# A nanobody against an acidic face of arsenate reductase

A protein surface rich in carboxylates poses a chemical problem: a partner that covers them displaces their water and must offer something in return. This site on arsenate reductase from Actinomycetes combined such groups, on a helix and nearby loops, with aliphatic side chains on strands. All structures and binding effects described here were computed, and none was measured.

Target sequence: MLTILHNPRCSTSRKALEAIEAAGVEVGVVRYLDTPLGEQAVLDLLDILEDAPGDLVRHDATFTDLGLTDADVDTPEKIADVLAEHPRLMQRPVVIAEDVAIIGRPVDRVAPFVEEHARPAE

Starting nanobody sequence: QLQLVESGGGLVQPGGSLRLSCEASGSDSGLSYNAWYRQAPGKQRELVAWIIDPVIINYADSVKGRFTISRDNAKNTVYLQMNSLRPEDTAIYYCAAIERGTHRSPKHWGKGTPVTVSS

Backbone model:
């Protein structure tokens, strides 16, 4: 069983969900903009994320408008502070197996991740 | 050294309830990932439930609606509330966890607590 931190308004997030469903794997969907991760949840996610912690933060126009810089997101604690206050800055999708997670960007990372972690035996 | 100690197992009649506890000690940082597994005699260990803080929780289909995982960060303790127990829930229940700040470290395991569901 997998979990996806999903934004249905994001095409990459939708494609990732479709790839998981096409693999025939049961998936729990968390709409993280509706049910945001708190500071501790972000820290705990960072502990199982294969990607670098900083990759979880989007450096978009909102990031710039808030006056944030790389120094504001250069540790897991600072990342968690920023993402807990500004959930829209969280990179998506995030695909979580048992105790490991990836950012599904590019989306073709998703199918191999599903094969490795959701289908342990052939 | 992170240590996990399960408690609350025992013998219970079908339809009964048990609350398992897993207390962590030897960690300054606390736990980032917690899970309950179970292993019935002659079977492989299987995932029952897992939690990454209160936002991300998952359950095996066989226990959905009957079991609830929860976590008390102040006590470094994770719980498994098991309701409407069935004979097929008979197993040794194991707690697993990842210590905070150890980025993708292997899981730590408890020694297990036996649960028997029988008349």
């Amino acid at each position: 069983m997998l979990t996806i931190l999903h934004n249905p308004r994001c095409s990459t997030s939708r494609k990732a969900l479709e790839a998981i469903e096409a693999a025939g794997v049961e998936v729990g969907v968390v709409r993280y903009l509706d049910t945001p991760l708190g500071e501790q949840a972000v820290l705990d996610l960072l502990d199982i994320l294969e990607d670098a912690p900083g990759d979880l933060v989007r450096h978009d126009a909102t990031f710039t408008d808030l006056g944030l810089t790389d120094a504001d997101v250069d540790t897991p604690e600072k990342i968690a502070d920023v993402l807990a206050e500004h959930p829209r800055l969280m990179q998506r999708p995030v695909v979580i197996a048992e105790d490991v997670a990836i950012i599904g960007r590019p989306v073709d990372r998703v199918a191999p991740f599903v094969e490795e972690h959701a289908r342990p035996a052939e | 050294q992170l240590q996990l100690v399960e408690s609350g197992g025992g013998l219970v009649q079908p339809g009964g309830s048990l609350r398992l506890s897993c207390e962590a000690s030897g960690s300054d940082s606390g736990l980032s990932y917690n899970a309950w597994y179970r292993q019935a005699p002659g079977k492989q260990r299987e995932l029952v439930a897992w939690i990454i803080d209160p936002v991300i929780i998952n359950y095996a289909d066989s226990v959905k609606g009957r079991f609830t995982i929860s976590r008390d960060n102040a006590k470094n303790t994770v719980y498994l509330q098991m309701n409407s127990l069935r004979p097929e829930d008979t197993a040794i229940y194991y707690c697993a966890a990842i210590e905070r700040g150890t980025h993708r470290s292997p899981k730590h395991w408890g020694k297990g607590t036996p649960v028997t569901v029988s008349s």

Numbering runs sequentially along each chain and follows no antibody scheme. Every substitution was in the nanobody, and each mutant was compared with its parent, the best design up to that point.

## 1. Ser32Ala

Ser32, in CDR1, lay against target Asp44 and Asp47 and hydrogen-bonded to the latter. The mutant performed about as well in silico as the parent, which was retained. Alanine touched both aspartates without the hydrogen bond, suggesting that this bond contributed little net benefit.

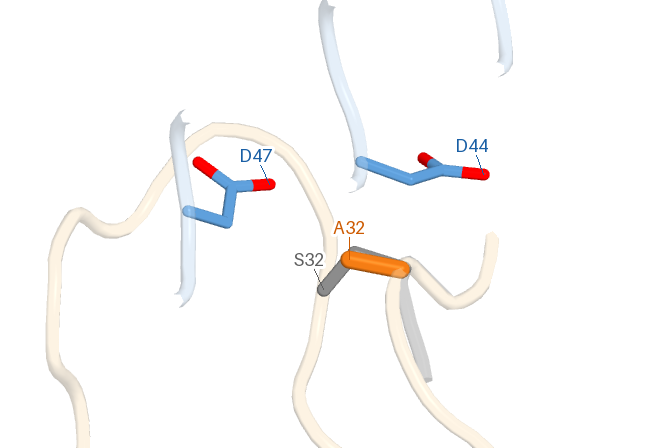
Ser32Ala beside target Asp44 and Asp47, with the old side chain gray, the new one orange and target residues blue. Only one of the repeated predictions is pictured each time, with dashes for its possible hydrogen bonds; some don't hold up in repeat predictions, and the text doesn't count them.

## 2. Tyr33Trp

Tyr33, also in CDR1, rested on target Glu98 and Asp99 and hydrogen-bonded to the Glu98 backbone. The mutant was a better predicted binder and became the parent. Tryptophan kept these contacts, although framework Arg71 lost its salt bridge to target Asp44. The larger indole may have covered the loop more fully while still donating a hydrogen bond.

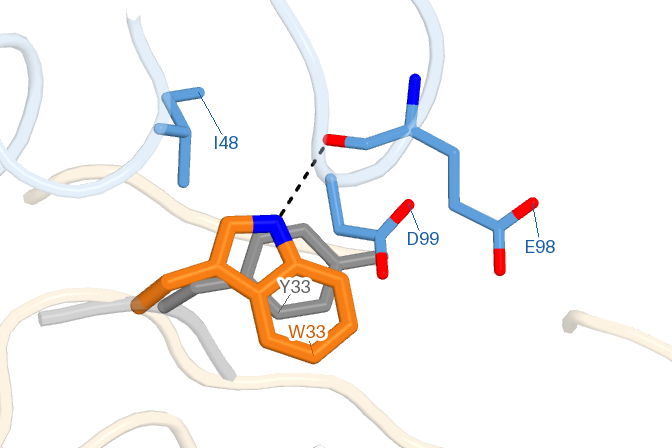
Tyr33Trp with target Ile48, Glu98 and Asp99.

## 3. Ser32Tyr, Trp33Glu, Ile56Thr and Ile98Leu

Ser32 and Trp33 faced the target's acidic helix and loop, respectively. Ile56 in CDR2 contacted target Leu5, Leu37 and Ile96, while Ile98 in CDR3 grazed target Ile48 and Asp99. The mutant greatly underperformed in silico and was set aside. No reliable binding arrangement emerged. Placing glutamate beside carboxylates was one plausible liability, but the four effects could not be separated.

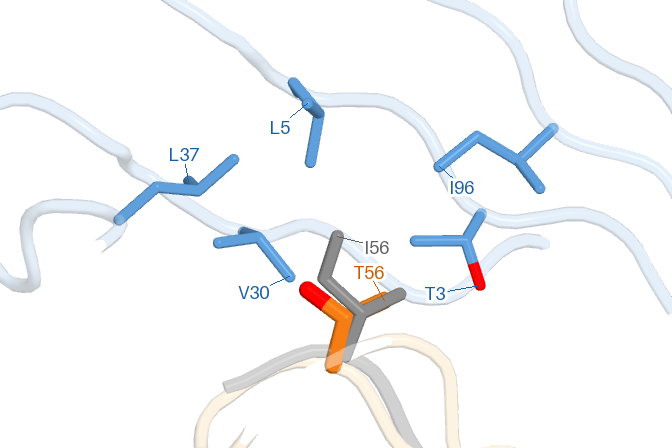
Ile56Thr, laid onto the parent's pose, with target Thr3, Leu5, Val30, Leu37 and Ile96.

## 4. Ser32His

Histidine replaced the serine that sat against target Asp44 and Asp47. The modelled interface deteriorated sharply, so serine stayed. Histidine touched both aspartates without a hydrogen bond, and other contacts disappeared: binder Ile52 with target Ile48, binder His103 with the target Leu46 backbone, and the packing of binder Arg104 against target Glu50. Since alanine had shed the same hydrogen bond harmlessly, the ring's bulk was the likelier cause.

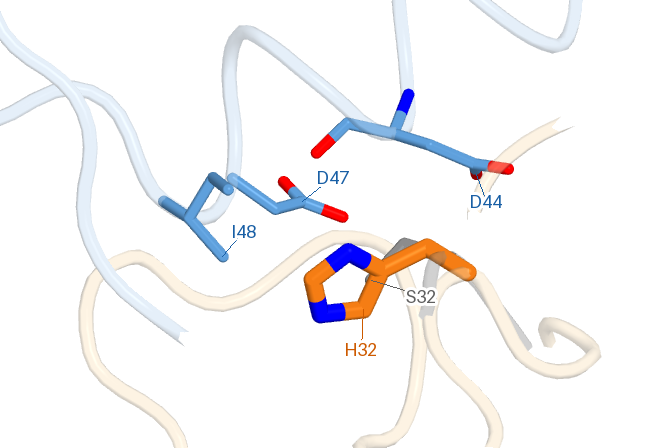
Ser32His with target Asp44, Asp47 and Ile48.

## 5. Ser32Tyr and Thr102Tyr

Ser32 hydrogen-bonded to target Asp47, which Thr102 in CDR3 only brushed. The double mutant was a far poorer predicted binder and was dropped. Its position on the target was uncertain. Crowding at binder position 32 would agree with the histidine result, though the second tyrosine may have contributed.

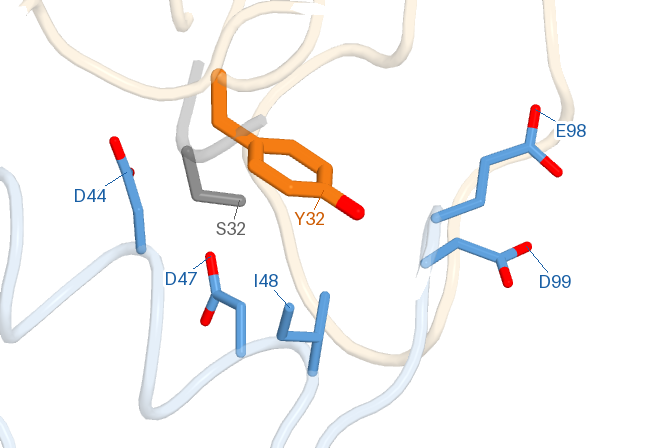
Ser32Tyr with target Asp44, Asp47, Ile48, Glu98 and Asp99.

## 6. Ile56Val

Ile56 reached from CDR2 into the hydrophobic patch of target Leu5, Leu37 and Ile96. Valine underperformed in silico and was not kept. Shorter by one carbon, it lost all three contacts and touched target Thr3 instead. The patch apparently called for a longer aliphatic side chain.

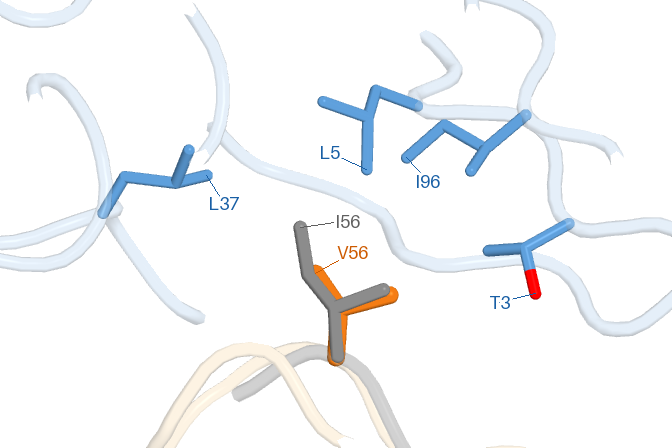
Ile56Val with target Thr3, Leu5, Leu37 and Ile96.

## 7. Leu31Ile, Tyr59Phe, Arg100Asn and Arg104Lys

Leu31 in CDR1 and Tyr59 in CDR2 lightly touched target Asp44 and Met1, respectively. In CDR3, Arg100 met target Gln40 and formed a salt bridge with Asp44. Binder Arg104 paired with target Glu50, touched Ile48 and bonded backbone to backbone with Asp47. This combination underperformed by a wide margin in silico, leaving the parent in place. Its contacts could not be assigned with confidence. Removing two guanidinium groups from an acidic surface may have been costly, even though lysine preserved one charge.

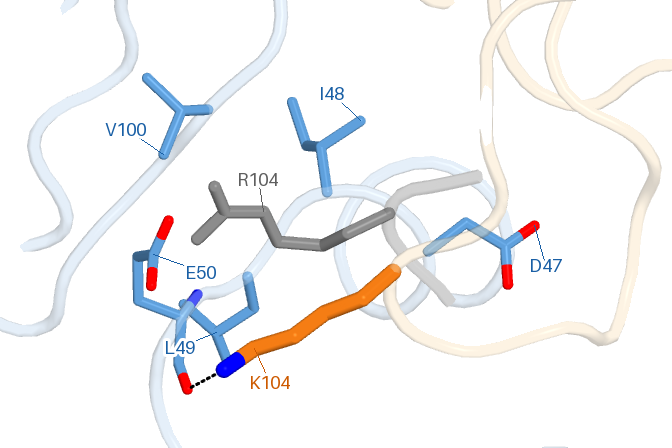
Arg104Lys with target Asp47, Ile48, Leu49, Glu50 and Val100.

## 8. Val55Ile, Asn58Met, Thr102Asn and Lys107Tyr

In CDR2, Val55 touched target Thr35 and Leu37, while Asn58 met target Met1 and hydrogen-bonded to Thr3. In CDR3, Thr102 skimmed target Asp47 and Lys107 formed a salt bridge with target Asp99. A much poorer predicted binder resulted, and it was discarded. The model gave no dependable complex. Loss of the amide and the positive charge offered possible explanations, neither isolated here.

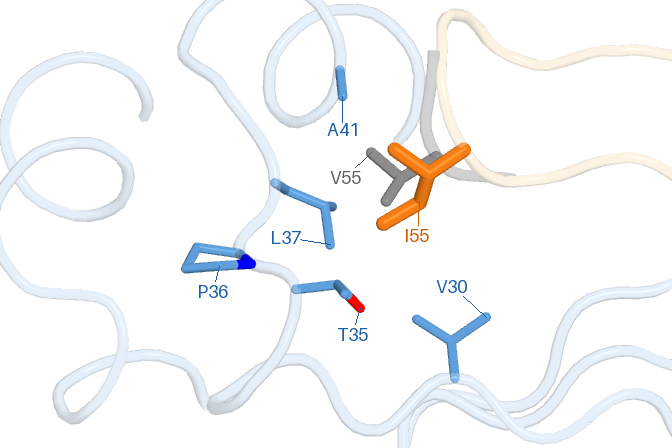
Val55Ile with target Val30, Thr35, Pro36, Leu37 and Ala41.

## 9. Ser32Thr and His103Val

Ser32 adjoined target Asp44 and Asp47, and His103 in CDR3 hydrogen-bonded to the backbone of target Leu46 and Leu49. The modelled interface deteriorated severely, and the parent stood. The mutant could not be placed reliably. Valine's side chain cannot form hydrogen bonds, and threonine added a methyl group where space seemed limited, so either could have been responsible.

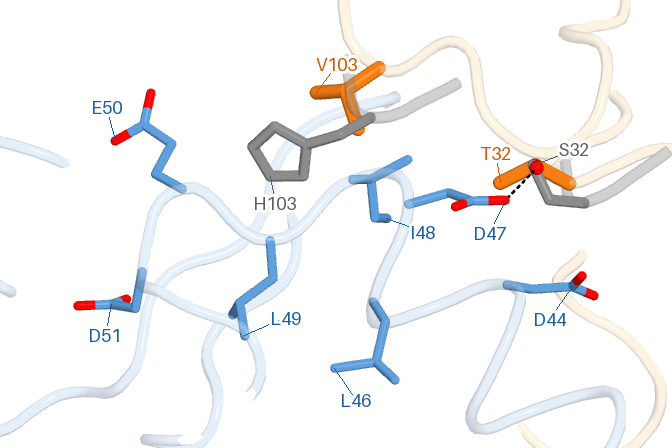
Ser32Thr and His103Val with target Asp44 and Leu46 through Asp51.

## 10. Arg100Gln

Arg100 lay along target Gln40 and paired its charge with target Asp44. The neutral mutant was a poorer predicted binder, so arginine remained. Glutamine hydrogen-bonded to Gln40 but gave up the salt bridge. Binder Arg71 regained its bridge to Asp44, while binder His103 gained contact with target Asp47 and lost its bond to target Leu46. These adjustments apparently did not make up for the missing CDR3 charge.

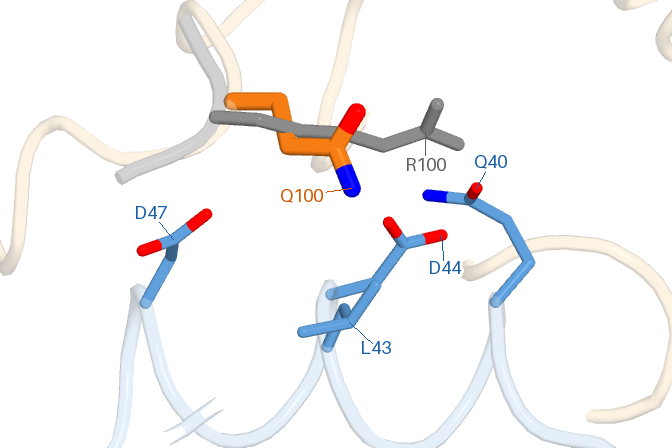
Arg100Gln with target Gln40, Leu43, Asp44 and Asp47.

## 11. Asn58Ile

Asn58 touched target Met1 and hydrogen-bonded to target Thr3. With isoleucine the modelled interface deteriorated, and the substitution was rejected. Only the Met1 contact survived at this position, and binder Ile52, Val55 and Ile56 lost contact with target Ile48, Thr35 and Ile96, respectively. New contacts from binder Trp33, Arg71 and Arg100 did not compensate. The amide may have helped hold CDR2 in register.

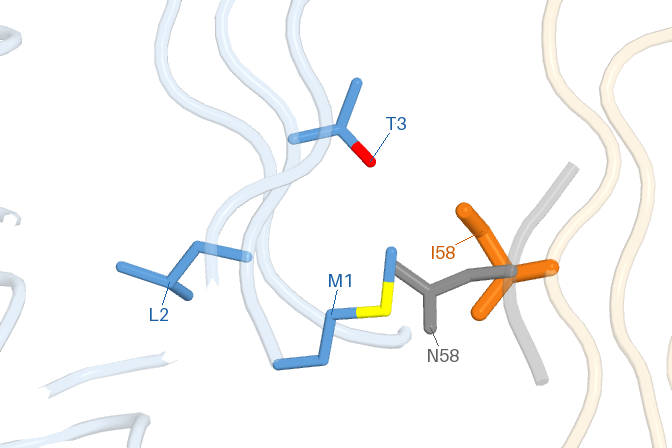
Asn58Ile with target Met1, Leu2 and Thr3.

## 12. Ser32Ala and Ser105Gly

Ser32 contacted target Asp44 and Asp47, whereas Ser105 in CDR3 had no persistent target contact. The pair outperformed the parent in silico and was carried forward. Alanine still touched both aspartates, glycine made no stable contact, and the backbone of binder His103 gained a hydrogen bond to target Asp47. Because Ser32Ala had been neutral earlier, glycine may have helped by letting CDR3 settle, although it was not tested alone.

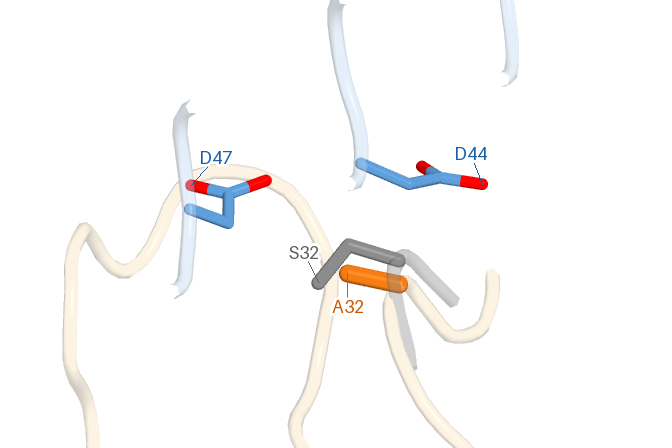
Ser32Ala with target Asp44 and Asp47.

## 13. Asn34Ala

Asn34 in CDR1 made no lasting contact with the target. The modelled interface improved, and this mutant became the parent. Alanine likewise made none, but framework Leu47 now touched target Met1. The contacts did not clearly explain the gain, which may have arisen within the nanobody.

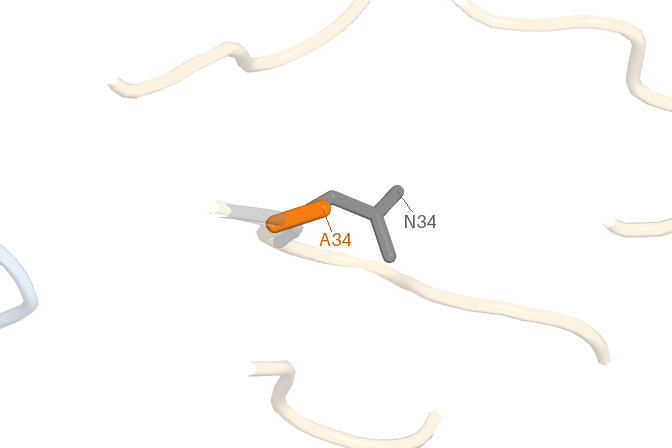
Asn34Ala, with no target residue close enough to be drawn.

## 14. Ile52Val, Asp53Gly, Pro54Thr and Thr102Ile

In CDR2, Ile52 rested on target Ile48, while Asp53 and Pro54 grazed target Ala41. Binder Thr102 brushed target Asp47. The mutant underperformed in silico and was not adopted. Binder Val52 met target Asp44, and the other new residues made little or no contact. Binder His103 exchanged its hydrogen bond to target Asp47 for one to Leu49, which binder Arg104 no longer touched. Adding glycine while removing proline may have left CDR2 too flexible.

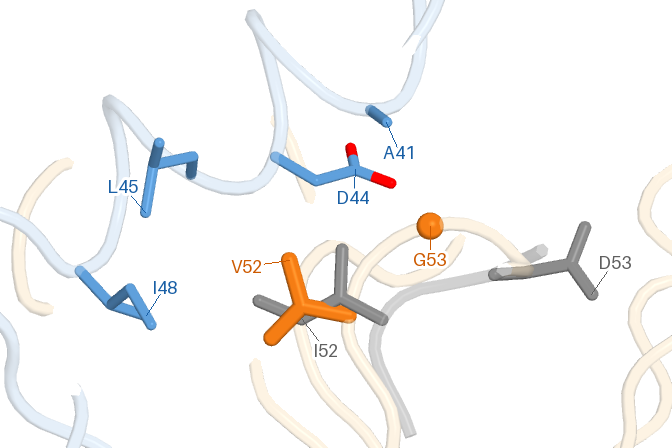
Ile52Val and Asp53Gly with target Ala41, Asp44, Leu45 and Ile48.

## 15. Ile52Val, Pro54Glu, Ile56Leu and Thr102Ile

Ile52 contacted target Ile48, and Ile56 occupied the patch of target Leu5, Leu37 and Ile96. Binder Pro54 and Thr102 lightly touched target Ala41 and Asp47, respectively. The mutant outperformed the parent in silico and replaced it.

Binder Leu56 lay against target Val30 and Leu37, Val52 met target Asp44, and Glu54 and Ile102 remained peripheral. Binder Asp53 now contacted target Gln40 and Ala41 and hydrogen-bonded through its backbone to Asp44, although binder His103 lost its backbone bond to target Asp47. Since Val52 and Ile102 also occurred in the preceding mutant, the difference lay among positions 53, 54 and 56, perhaps through closer seating of CDR2.

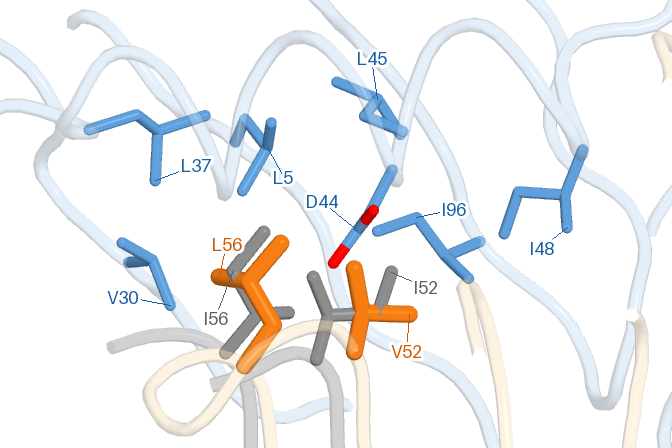
Ile56Leu and Ile52Val with target Leu5, Val30, Leu37, Asp44, Leu45, Ile48 and Ile96.

## The resulting design and the demands of the site

Mutant 15 was the best overall and a far better predicted binder than the start, with a confidently modelled interface. It carried Ser32Ala, Tyr33Trp, Asn34Ala, Ile52Val, Pro54Glu, Ile56Leu, Thr102Ile and Ser105Gly.

Final nanobody sequence: QLQLVESGGGLVQPGGSLRLSCEASGSDSGLAWAAWYRQAPGKQRELVAWIVDEVLINYADSVKGRFTISRDNAKNTVYLQMNSLRPEDTAIYYCAAIERGIHRGPKHWGKGTPVTVSS

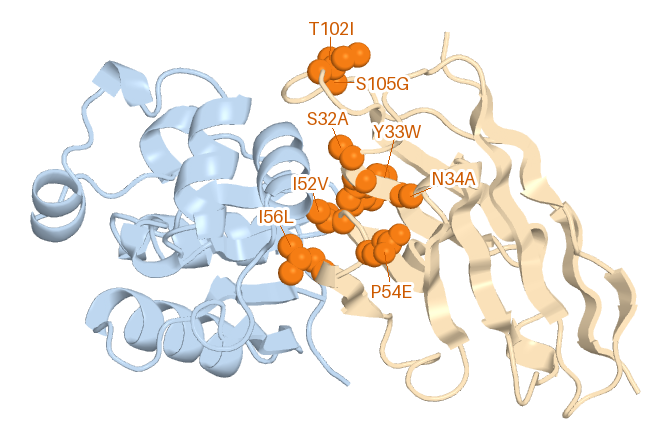
The final complex, with the target pale blue, the nanobody pale orange and side chains that differ from the start as orange spheres.

The predictions favored a binder that met this target's carboxylates with positive charge and its backbone with hydrogen bonds. Binder Arg100 paired with target Asp44, Lys107 with target Glu98 and Asp99, and Lys64 with target Glu26, though only Arg100 was tested singly. Binder Gly101, His103 and Arg104 supplied hydrogen bonds to target Asp47 and Leu49.

Elsewhere in the binder, the predictions favored a small residue at 32, tryptophan at 33, alanine at 34 and a hydrogen-bonding amide at 58. Position 56 suited an aliphatic chain longer than valine, with leucine there, like glycine at 105, supported only in combination. They disfavored bulk at 32, a shortened side chain at 56, a hydrophobic replacement at 58 and loss of the positive charge at 100.